# Variants of a minibinder against glutathione peroxidase

The target is a eukaryotic glutathione peroxidase: MGGFALGLGRILGVGLCSSLAVRSFAVTTKSKDMAESNANNVYAFTVKNNKGEDVSLEQYRGKVLLIVNVASLCGLTDTNYKELAELDDQFREAGLRILAFPCNQFGSQEPGTNEEIVCTRNKYKASFDLFDKIDVNGANTHPLYKYLKNAQSGWFGNGIKWNFTKFLVNKEGIPVERHAPTTPPSKLVPQIKKLLEQ

The starting binder is: SAEEDARQGRIFLRLIEQLHFAVYRLELNDSEDDTEIQALVALIAKRVRLNAERRRAAFEIVGDMFSDHPKHEKRMFAIIRAN

A model of the two together, with the target as the first chain:
Amino acid sequence: MGGFALGLGRILGVGLCSSLAVRSFAVTTKSKDMAESNANNVYAFTVKNNKGEDVSLEQYRGKVLLIVNVASLCGLTDTNYKELAELDDQFREAGLRILAFPCNQFGSQEPGTNEEIVCTRNKYKASFDLFDKIDVNGANTHPLYKYLKNAQSGWFGNGIKWNFTKFLVNKEGIPVERHAPTTPPSKLVPQIKKLLEQ
Amino acid sequence: SAEEDARQGRIFLRLIEQLHFAVYRLELNDSEDDTEIQALVALIAKRVRLNAERRRAAFEIVGDMFSDHPKHEKRMFAIIRAN
């Protein structure tokens, strides 16, 4: 215990008895929760990979990110996954990372296990990063998606409207664009190039 | 009935998916021919005419789809209002 507070807590002077060790542990836990609530970029967040392991988004610092909520059984899946795989092949070495988050909230179109979801991605010979299934709307919205939605609102508020909503994140970890499910990944190429050159 | 409302809800979601696909194809091909999209929007609008929640959802989804395409957006909103 710091000599200032513990051994002297009964002194009648102006000093106060306090326990720095206890406050440090509580502050550390509380500070992590508040850091995510007050995040200024995506690097404050932790997500789970498709094996359920924690992954800090800090590992993506300096990369341009394309963050997409995905579903295996959607009518848009074939066209989106094909084009996402092509973007990944084209821009991965230049610094693009595609982060795909399975979500079952739109038409119940992602009901499978993480293993089945990975199997679907692999049919497209894709190696973009695939994460654990999350909620993107409602009471259990993942903290990353609370942040993305607040940073880049859509039409009629910030809620995600369907599978394959797209967020572009610059090299500073700031979401700078939001695109509808109907925007093909190939149409993002000019902006991806611009962000990669910054 | 609850069963009929649930059935109408499933039909609505299927039509919304068809609409997303039609708009995706229009964007991919750089097409200006939104005839199929107009027909889908009209069909959706008719089905939700008396359901305020689904009608609001239709406006929100169309607004999201065409947020970068104000001419298409205006046309689709006009179709929803007309039906």
């Amino acid at each position: 215990m710091g000599g200032f507070a513990l051994g002297l807590g009964r002194i009648l002077g102006v000093g106060l008895c306090s326990s720095l060790a206890v406050r440090s542990f509580a502050v550390t836990t509380k500070s992590k929760d508040m850091a995510e609530s007050n995040a200024n970029n995506v690097y404050a967040f932790t997500v789970k990979n498709n094996k359920g392991e924690d992954v800090s988004l800090e590992q993506y610092r300096g990369k341009v990110l394309l963050i997409v909520n995905v579903a295996s059984l959607c009518g848009l899946t074939d066209t989106n996954y094909k084009e996402l795989a092509e973007l990944d092949d084209q821009f991965r070495e230049a610094g693009l990372r595609i982060l795909a988050f399975p979500c079952n909230q739109f038409g119940s179109q992602e009901p499978g296990t993480n293993e089945e979801i990975v199997c679907t991605r692999n049919k497209y010979k894709a190696s973009f990063d695939l994460f654990d299934k999350i909620d993107v709307n409602g009471a259990n919205t993942h903290p990353l998606y609370k942040y993305l939605k607040n940073a880049q609102s859509g039409w009629f508020g910030n809620g995600i409207k369907w599978n394959f909503t797209k967020f572009l994140v610059n090299k500073e970890g700031i979401p700078v664009e939001r695109h509808a499910p109907t925007t093909p990944p190939s149409k993002l190429v000019p902006q991806i190039k611009k962000l990669l050159e910054q | 009935s609850a069963e009929e409302d649930a059935r109408q809800g499933r039909i609505f979601l299927r039509l919304i998916e068809q609409l997303h696909f039609a708009v995706y194809r229009l964007e991919l091909n750089d097409s200006e021919d939104d005839t199929e999209i107009q027909a889908l929007v009209a069909l959706i609008a008719k089905r939700v005419r008396l359901n305020a929640e689904r009608r609001r959802a239709a406006f929100e989804i169309v607004g999201d789809m065409f947020s970068d395409h104000p001419k298409h957006e205006k046309r689709m909103f006009a179709i929803i209002r007309a039906n």

All structures and binding effects here are model predictions, and experiments might show something different.

## H20F

H20F, in helix 1 of the binder, gives weaker predicted binding than the starting design, which serves as the baseline. Histidine and phenylalanine both lie against target L76, W162, P181 and T182. Elsewhere, the salt bridge to target K161 passes from binder E60 to D64. The unchanged neighbours leave the loss unexplained, although the site may prefer a smaller, more polar ring.

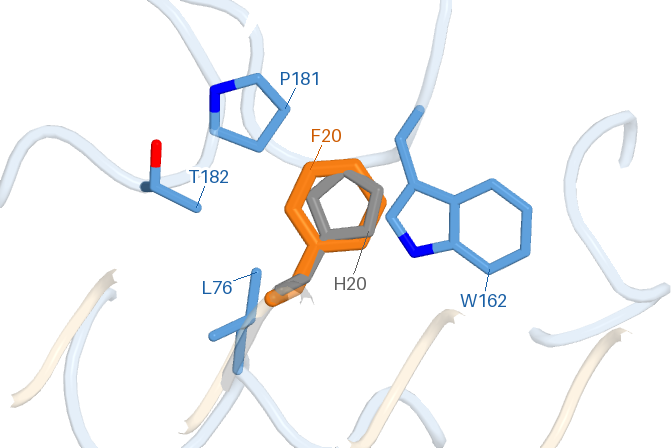
H20F is shown with the old side chain in gray, the new one in orange, and target L76, W162, P181 and T182 in blue. Here and below, any dashes link polar atoms that lie close in one sampled model; the description keeps to bonds found in a majority of the models.

## Y24S/D64M

Y24S/D64M is predicted to be strongly deleterious. In the baseline, binder Y24 spreads across target L76, T79, T182 and P184, while binder D64, in helix 3, rests against target K161. The mutant cannot be placed reliably on the target. Losing the broad tyrosine ring is a plausible cause, but the effects of the two mutations cannot be separated.

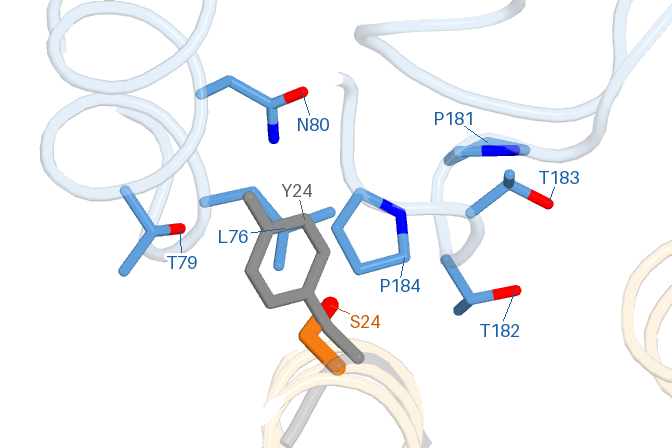
Y24S is overlaid on the baseline pose, near target L76, T79, T182 and P184.

## M65L

With M65L, the modelled interface deteriorates sharply. Binder M65, in helix 3, only grazes target A180 and T182, yet the leucine mutant has no dependable binding mode. Such light contacts do not explain so large an effect. Perhaps flexible, unbranched methionine fits a space that branched leucine cannot.

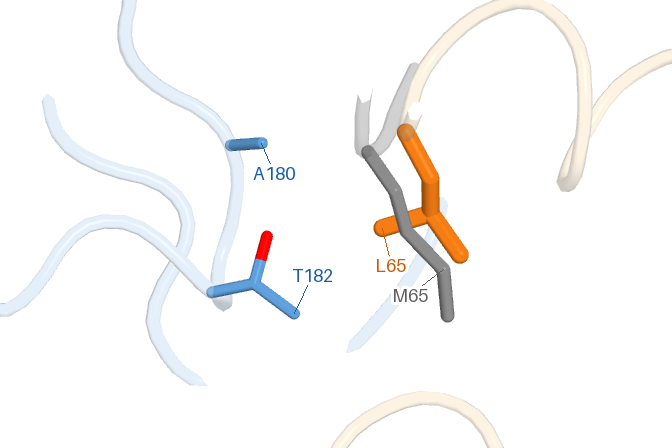
M65L is shown beside target A180 and T182.

## D30G/D64T

Predicted binding is much weaker for D30G/D64T. Binder D30, in a loop, forms a salt bridge with target K187, and binder D64 touches target K161. The mutant's position on the target is uncertain. Each mutation removes a negative charge near a lysine, and glycine also makes a loop more flexible, so either could contribute.

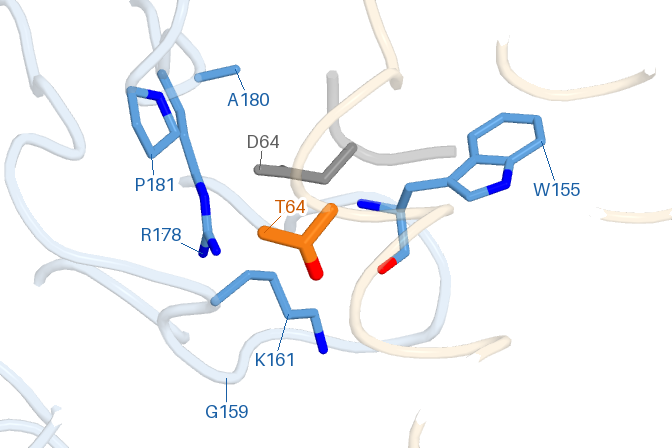
D64T is overlaid on the baseline pose, with target W155, K161, A180 and P181 nearby.

## H20R/F77G

The mutant H20R/F77G is also predicted to bind much more weakly. It replaces the binder histidine between target L76 and W162 with a long, charged side chain, and removes the helix 4 ring that meets target W155 and F156. No trustworthy arrangement of the complex emerges. Arginine may suit its largely nonpolar surroundings poorly, and glycine may destabilize helix 4.

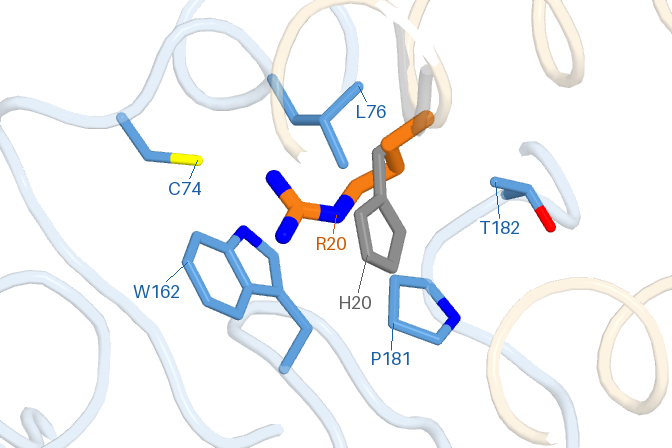
H20R is superimposed on the baseline pose among target C74, L76, W162, P181 and T182.

## H20W/E60W

H20W/E60W is predicted to be deleterious. Binder H20 sits in the patch around target W162, while binder E60, in helix 3, touches target F156 and pairs with target K161. The mutant's placement is too uncertain to assign new contacts. Crowding at position 20 and loss of the charge at position 60 are both possible causes.

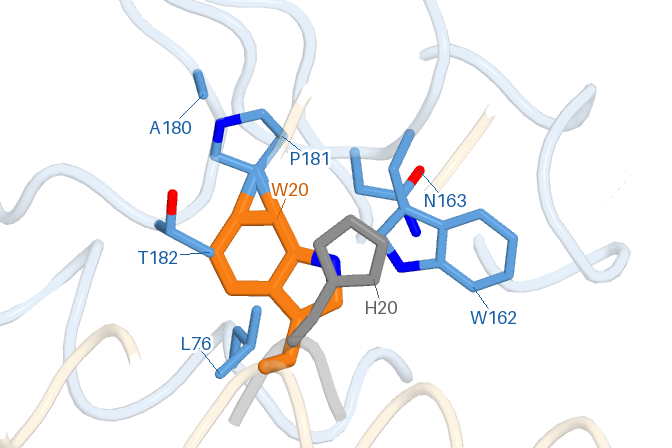
H20W is shown with target L76, W162, P181 and T182.

## Y24L

Y24L alone makes predicted binding much weaker. The binder loses the ring that spans target L76, T79, T182 and P184, and no longer docks in a well-defined way. This mutant isolates position 24, and it suggests that hydrophobicity is not enough there: leucine lacks the reach, flat face and hydroxyl of tyrosine.

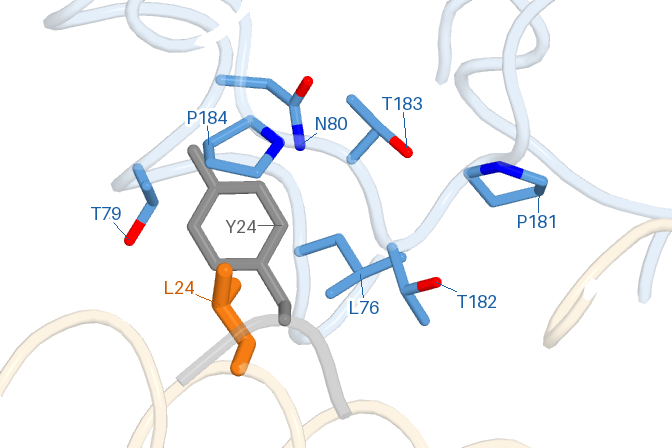
Y24L is shown facing target L76, T79, T182 and P184.

## E27H/E73R

With E27H/E73R, the modelled interface improves greatly, and this mutant becomes the baseline. In helix 1, binder position 27 shifts its contact from target P184 to T182. In helix 4, binder R73 lies against target W155, as the glutamate does. Binder Y24 gains a hydrogen bond to target E83, while binder E17 loses its bond to the target G75 backbone and binder E60 its salt bridge to target K161.

Arginine generally suits a tryptophan ring better than glutamate does, and removing the acid at position 27 may ease the approach to target E83. Neither mutation is tested alone, so the gain belongs to the pair.

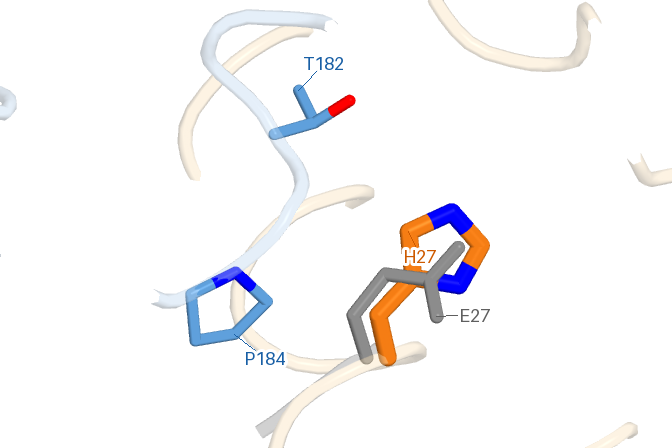
E27H is shown next to target T182 and P184.

## F59L

F59L is predicted to be neutral, and the baseline keeps phenylalanine. Binder F59, in helix 3, rests against target F156, which the smaller leucine only brushes. This aromatic contact therefore seems to contribute little.

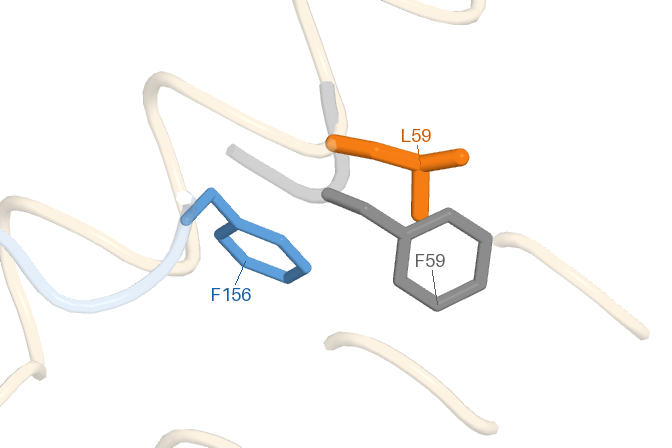
F59L is shown beside target F156.

## I61R

Predicted binding becomes much weaker with I61R. Binder I61, in helix 3, makes only glancing contact with target K161, and the mutant's binding mode is unresolved. Arginine could repel that lysine or disturb the binder's own packing, but the contacts do not establish a cause.

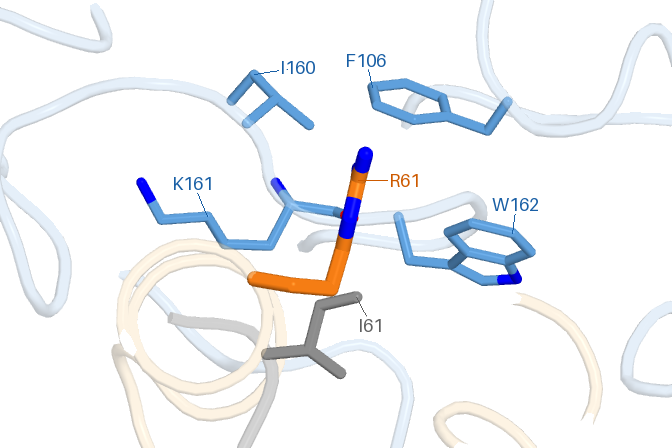
I61R is overlaid on the baseline pose, near target F106, I160, K161 and W162.

## E17D/L28K

E17D/L28K is predicted to be beneficial, and both helix 1 mutations join the baseline. The shorter binder D17 retains the hydrogen bond to target Q109. Binder K28 preserves leucine's contact with target P184 and adds a salt bridge to target E83 and a hydrogen bond to target S186.

Lysine appears well matched here, since its hydrocarbon stem can cover a proline while its charged tip reaches polar partners. That is a plausible source of the gain, though a contribution from E17D cannot be excluded.

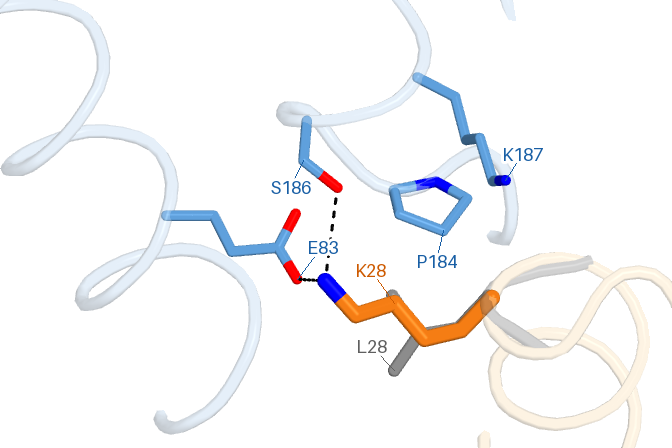
L28K is shown with target E83, P184, S186 and K187.

## Y24Q/D64Q

The modelled interface deteriorates severely with Y24Q/D64Q. Binder Q24 still touches target L76 and T79 and forms a hydrogen bond to target N80, but it gives up the contact with target P184 and the bond to target E83. Binder Q64 extends from target K161 to A180 and P181, while binder K28 loses its bond to target S186. The result fits a need for tyrosine at position 24, although D64Q may share responsibility.

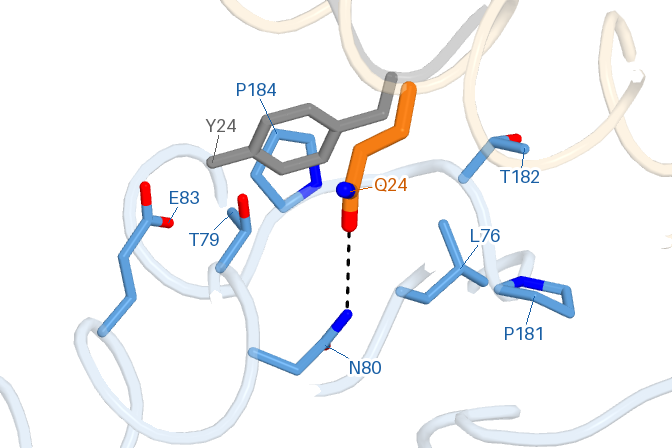
Y24Q is shown among target L76, T79, N80, E83 and P184.

## M65Y

M65Y gives much weaker predicted binding. Tyrosine presses against target P181 and T182, where methionine only skims the surface, and binder H20 loses its contact with target T182. The ring may intrude on the fit of helix 1. Taken with M65L, this suggests that position 65 needs a slender, adaptable side chain.

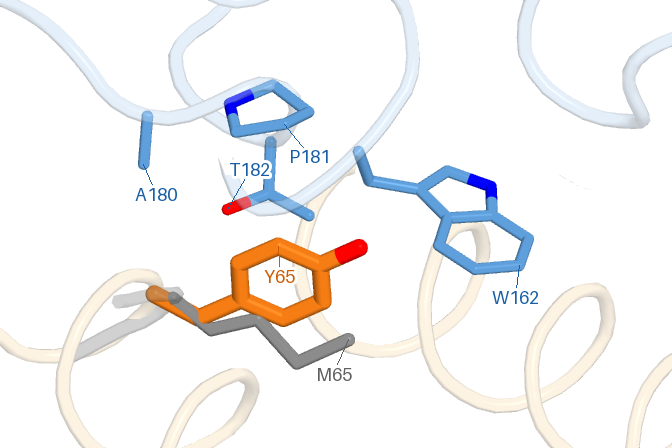
M65Y is shown near target W162, A180, P181 and T182.

## V23L/Y24F

V23L/Y24F is predicted to be highly deleterious. Binder position 23, in helix 1, touches target T182 with either side chain. Binder F24 makes broad contact, reaching target T183 and P185, but has no hydroxyl to offer target E83. Binder H27 shifts away from target T182, and binder K28 loses its bond to target S186. Either the missing hydroxyl or the extra bulk at position 23 could be responsible, and broader contact evidently does not guarantee a better design.

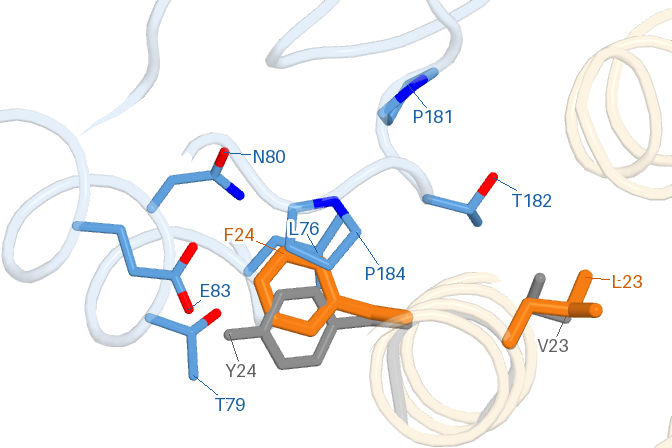
Y24F and V23L are shown with target L76, T79, E83, T182 and P184.

## F77M

Predicted binding is essentially unchanged by F77M, which is not carried forward. Binder F77 meets target W155 and F156, whereas methionine has no persistent target partner. The backbone of binder M65 gains a hydrogen bond to target T182, which may compensate. The ring seems dispensable here, so its loss alone may not explain the earlier H20R/F77G result.

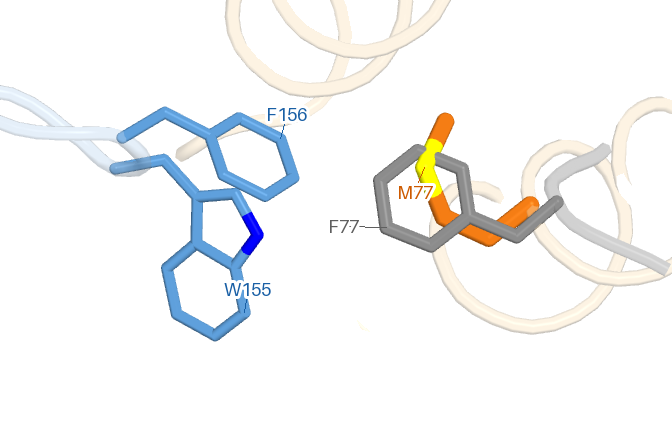
F77M is shown alongside target W155 and F156.

## Y24V/H27F

For Y24V/H27F, predicted binding is far weaker. Binder V24 touches target L76 and T182 but no longer reaches T79, E83 or P184. Binder F27 stays against target T182 and makes a backbone hydrogen bond to target K187, while binder K28 again loses its bond to target S186. Shortening position 24 is a likely cause given Y24L, but the effect of H27F is not isolated.

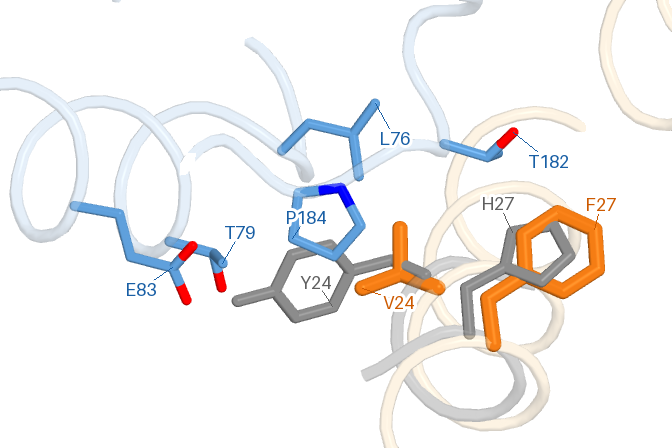
Y24V and H27F are shown facing target L76, T79, E83, T182 and P184.

## F21V

F21V makes predicted binding stronger and enters the baseline. Binder F21, in helix 1, has only marginal contact with target G75, L76 and T79, whereas valine sits against G75. Binder H20 regains target P181, binder Y24 regains target T182, and the binder M65 backbone forms a hydrogen bond to that same threonine. A compact side chain may let the helix settle more closely against the target's glycine-containing loop, outweighing the contacts lost by binder L13 and I61.

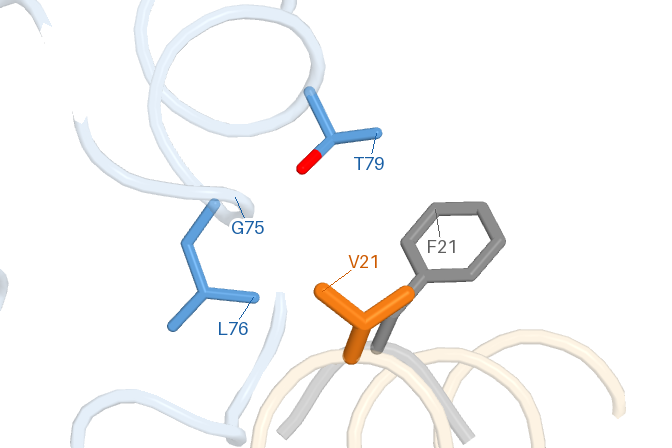
F21V is shown beside target G75, L76 and T79.

## L26V

L26V is predicted to be neutral, so the baseline stands. Neither side chain at this helix 1 position makes lasting contact with the target. The neighbouring binder H27 trades its packing against target T182 for a hydrogen bond to that residue's backbone, with no evident net effect.

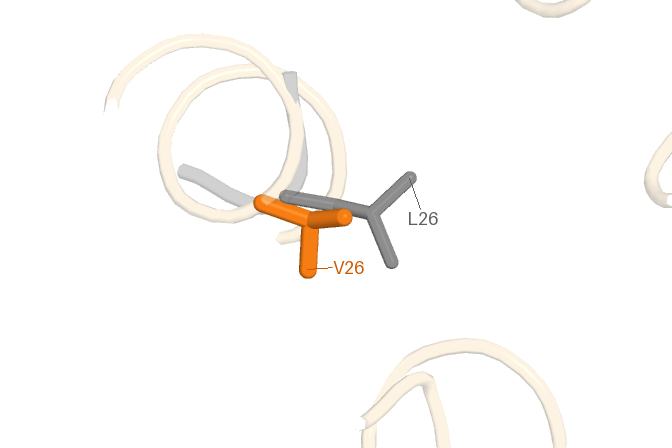
L26V is shown with no target residue close enough to draw.

## The final design

The best design combines E17D/F21V/E27H/L28K/E73R. Its predicted binding is much stronger than that of the starting design, and its interface is modelled with confidence.

Its sequence is: SAEEDARQGRIFLRLIDQLHVAVYRLHKNDSEDDTEIQALVALIAKRVRLNAERRRAAFEIVGDMFSDHPKHRKRMFAIIRAN

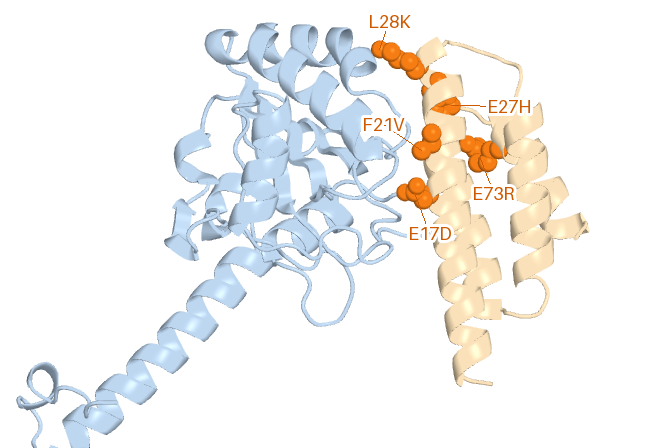
The whole final complex is shown with the target in pale blue, the binder in pale orange, and the side chains that differ from the start as orange spheres.

## What this target wants from a binder

The predictions favor an interface carried by binder helix 1. Its nonpolar L13 and I16 cover target W162, and its H20 fits among target L76, W162, P181 and T182. Binder Y24 lays its ring across target L76, T79, T182 and P184 while bonding to target E83. Every mutant that replaces H20 or Y24 has weaker predicted binding.

Around this core, the favored binder has a compact side chain at position 21 against target G75 and an acid at position 17 bonding to target Q109. Binder K28 and D30 complement the charges of target E83 and K187, respectively. Histidine at position 27 and arginine at position 73 are favored together over glutamates. The aromatic contacts with target W155 and F156 are more forgiving, since binder position 59 accepts leucine and position 77 accepts methionine.

The predictions argue against larger side chains at binder position 20, substitutes for tyrosine at 24, arginine at 61, and branched or bulky replacements for M65. Keeping binder D64 is prudent, although it is only ever changed alongside another residue. Positions 61 and 65 call for particular care, because a residue can make very little contact with the target and still be costly to replace.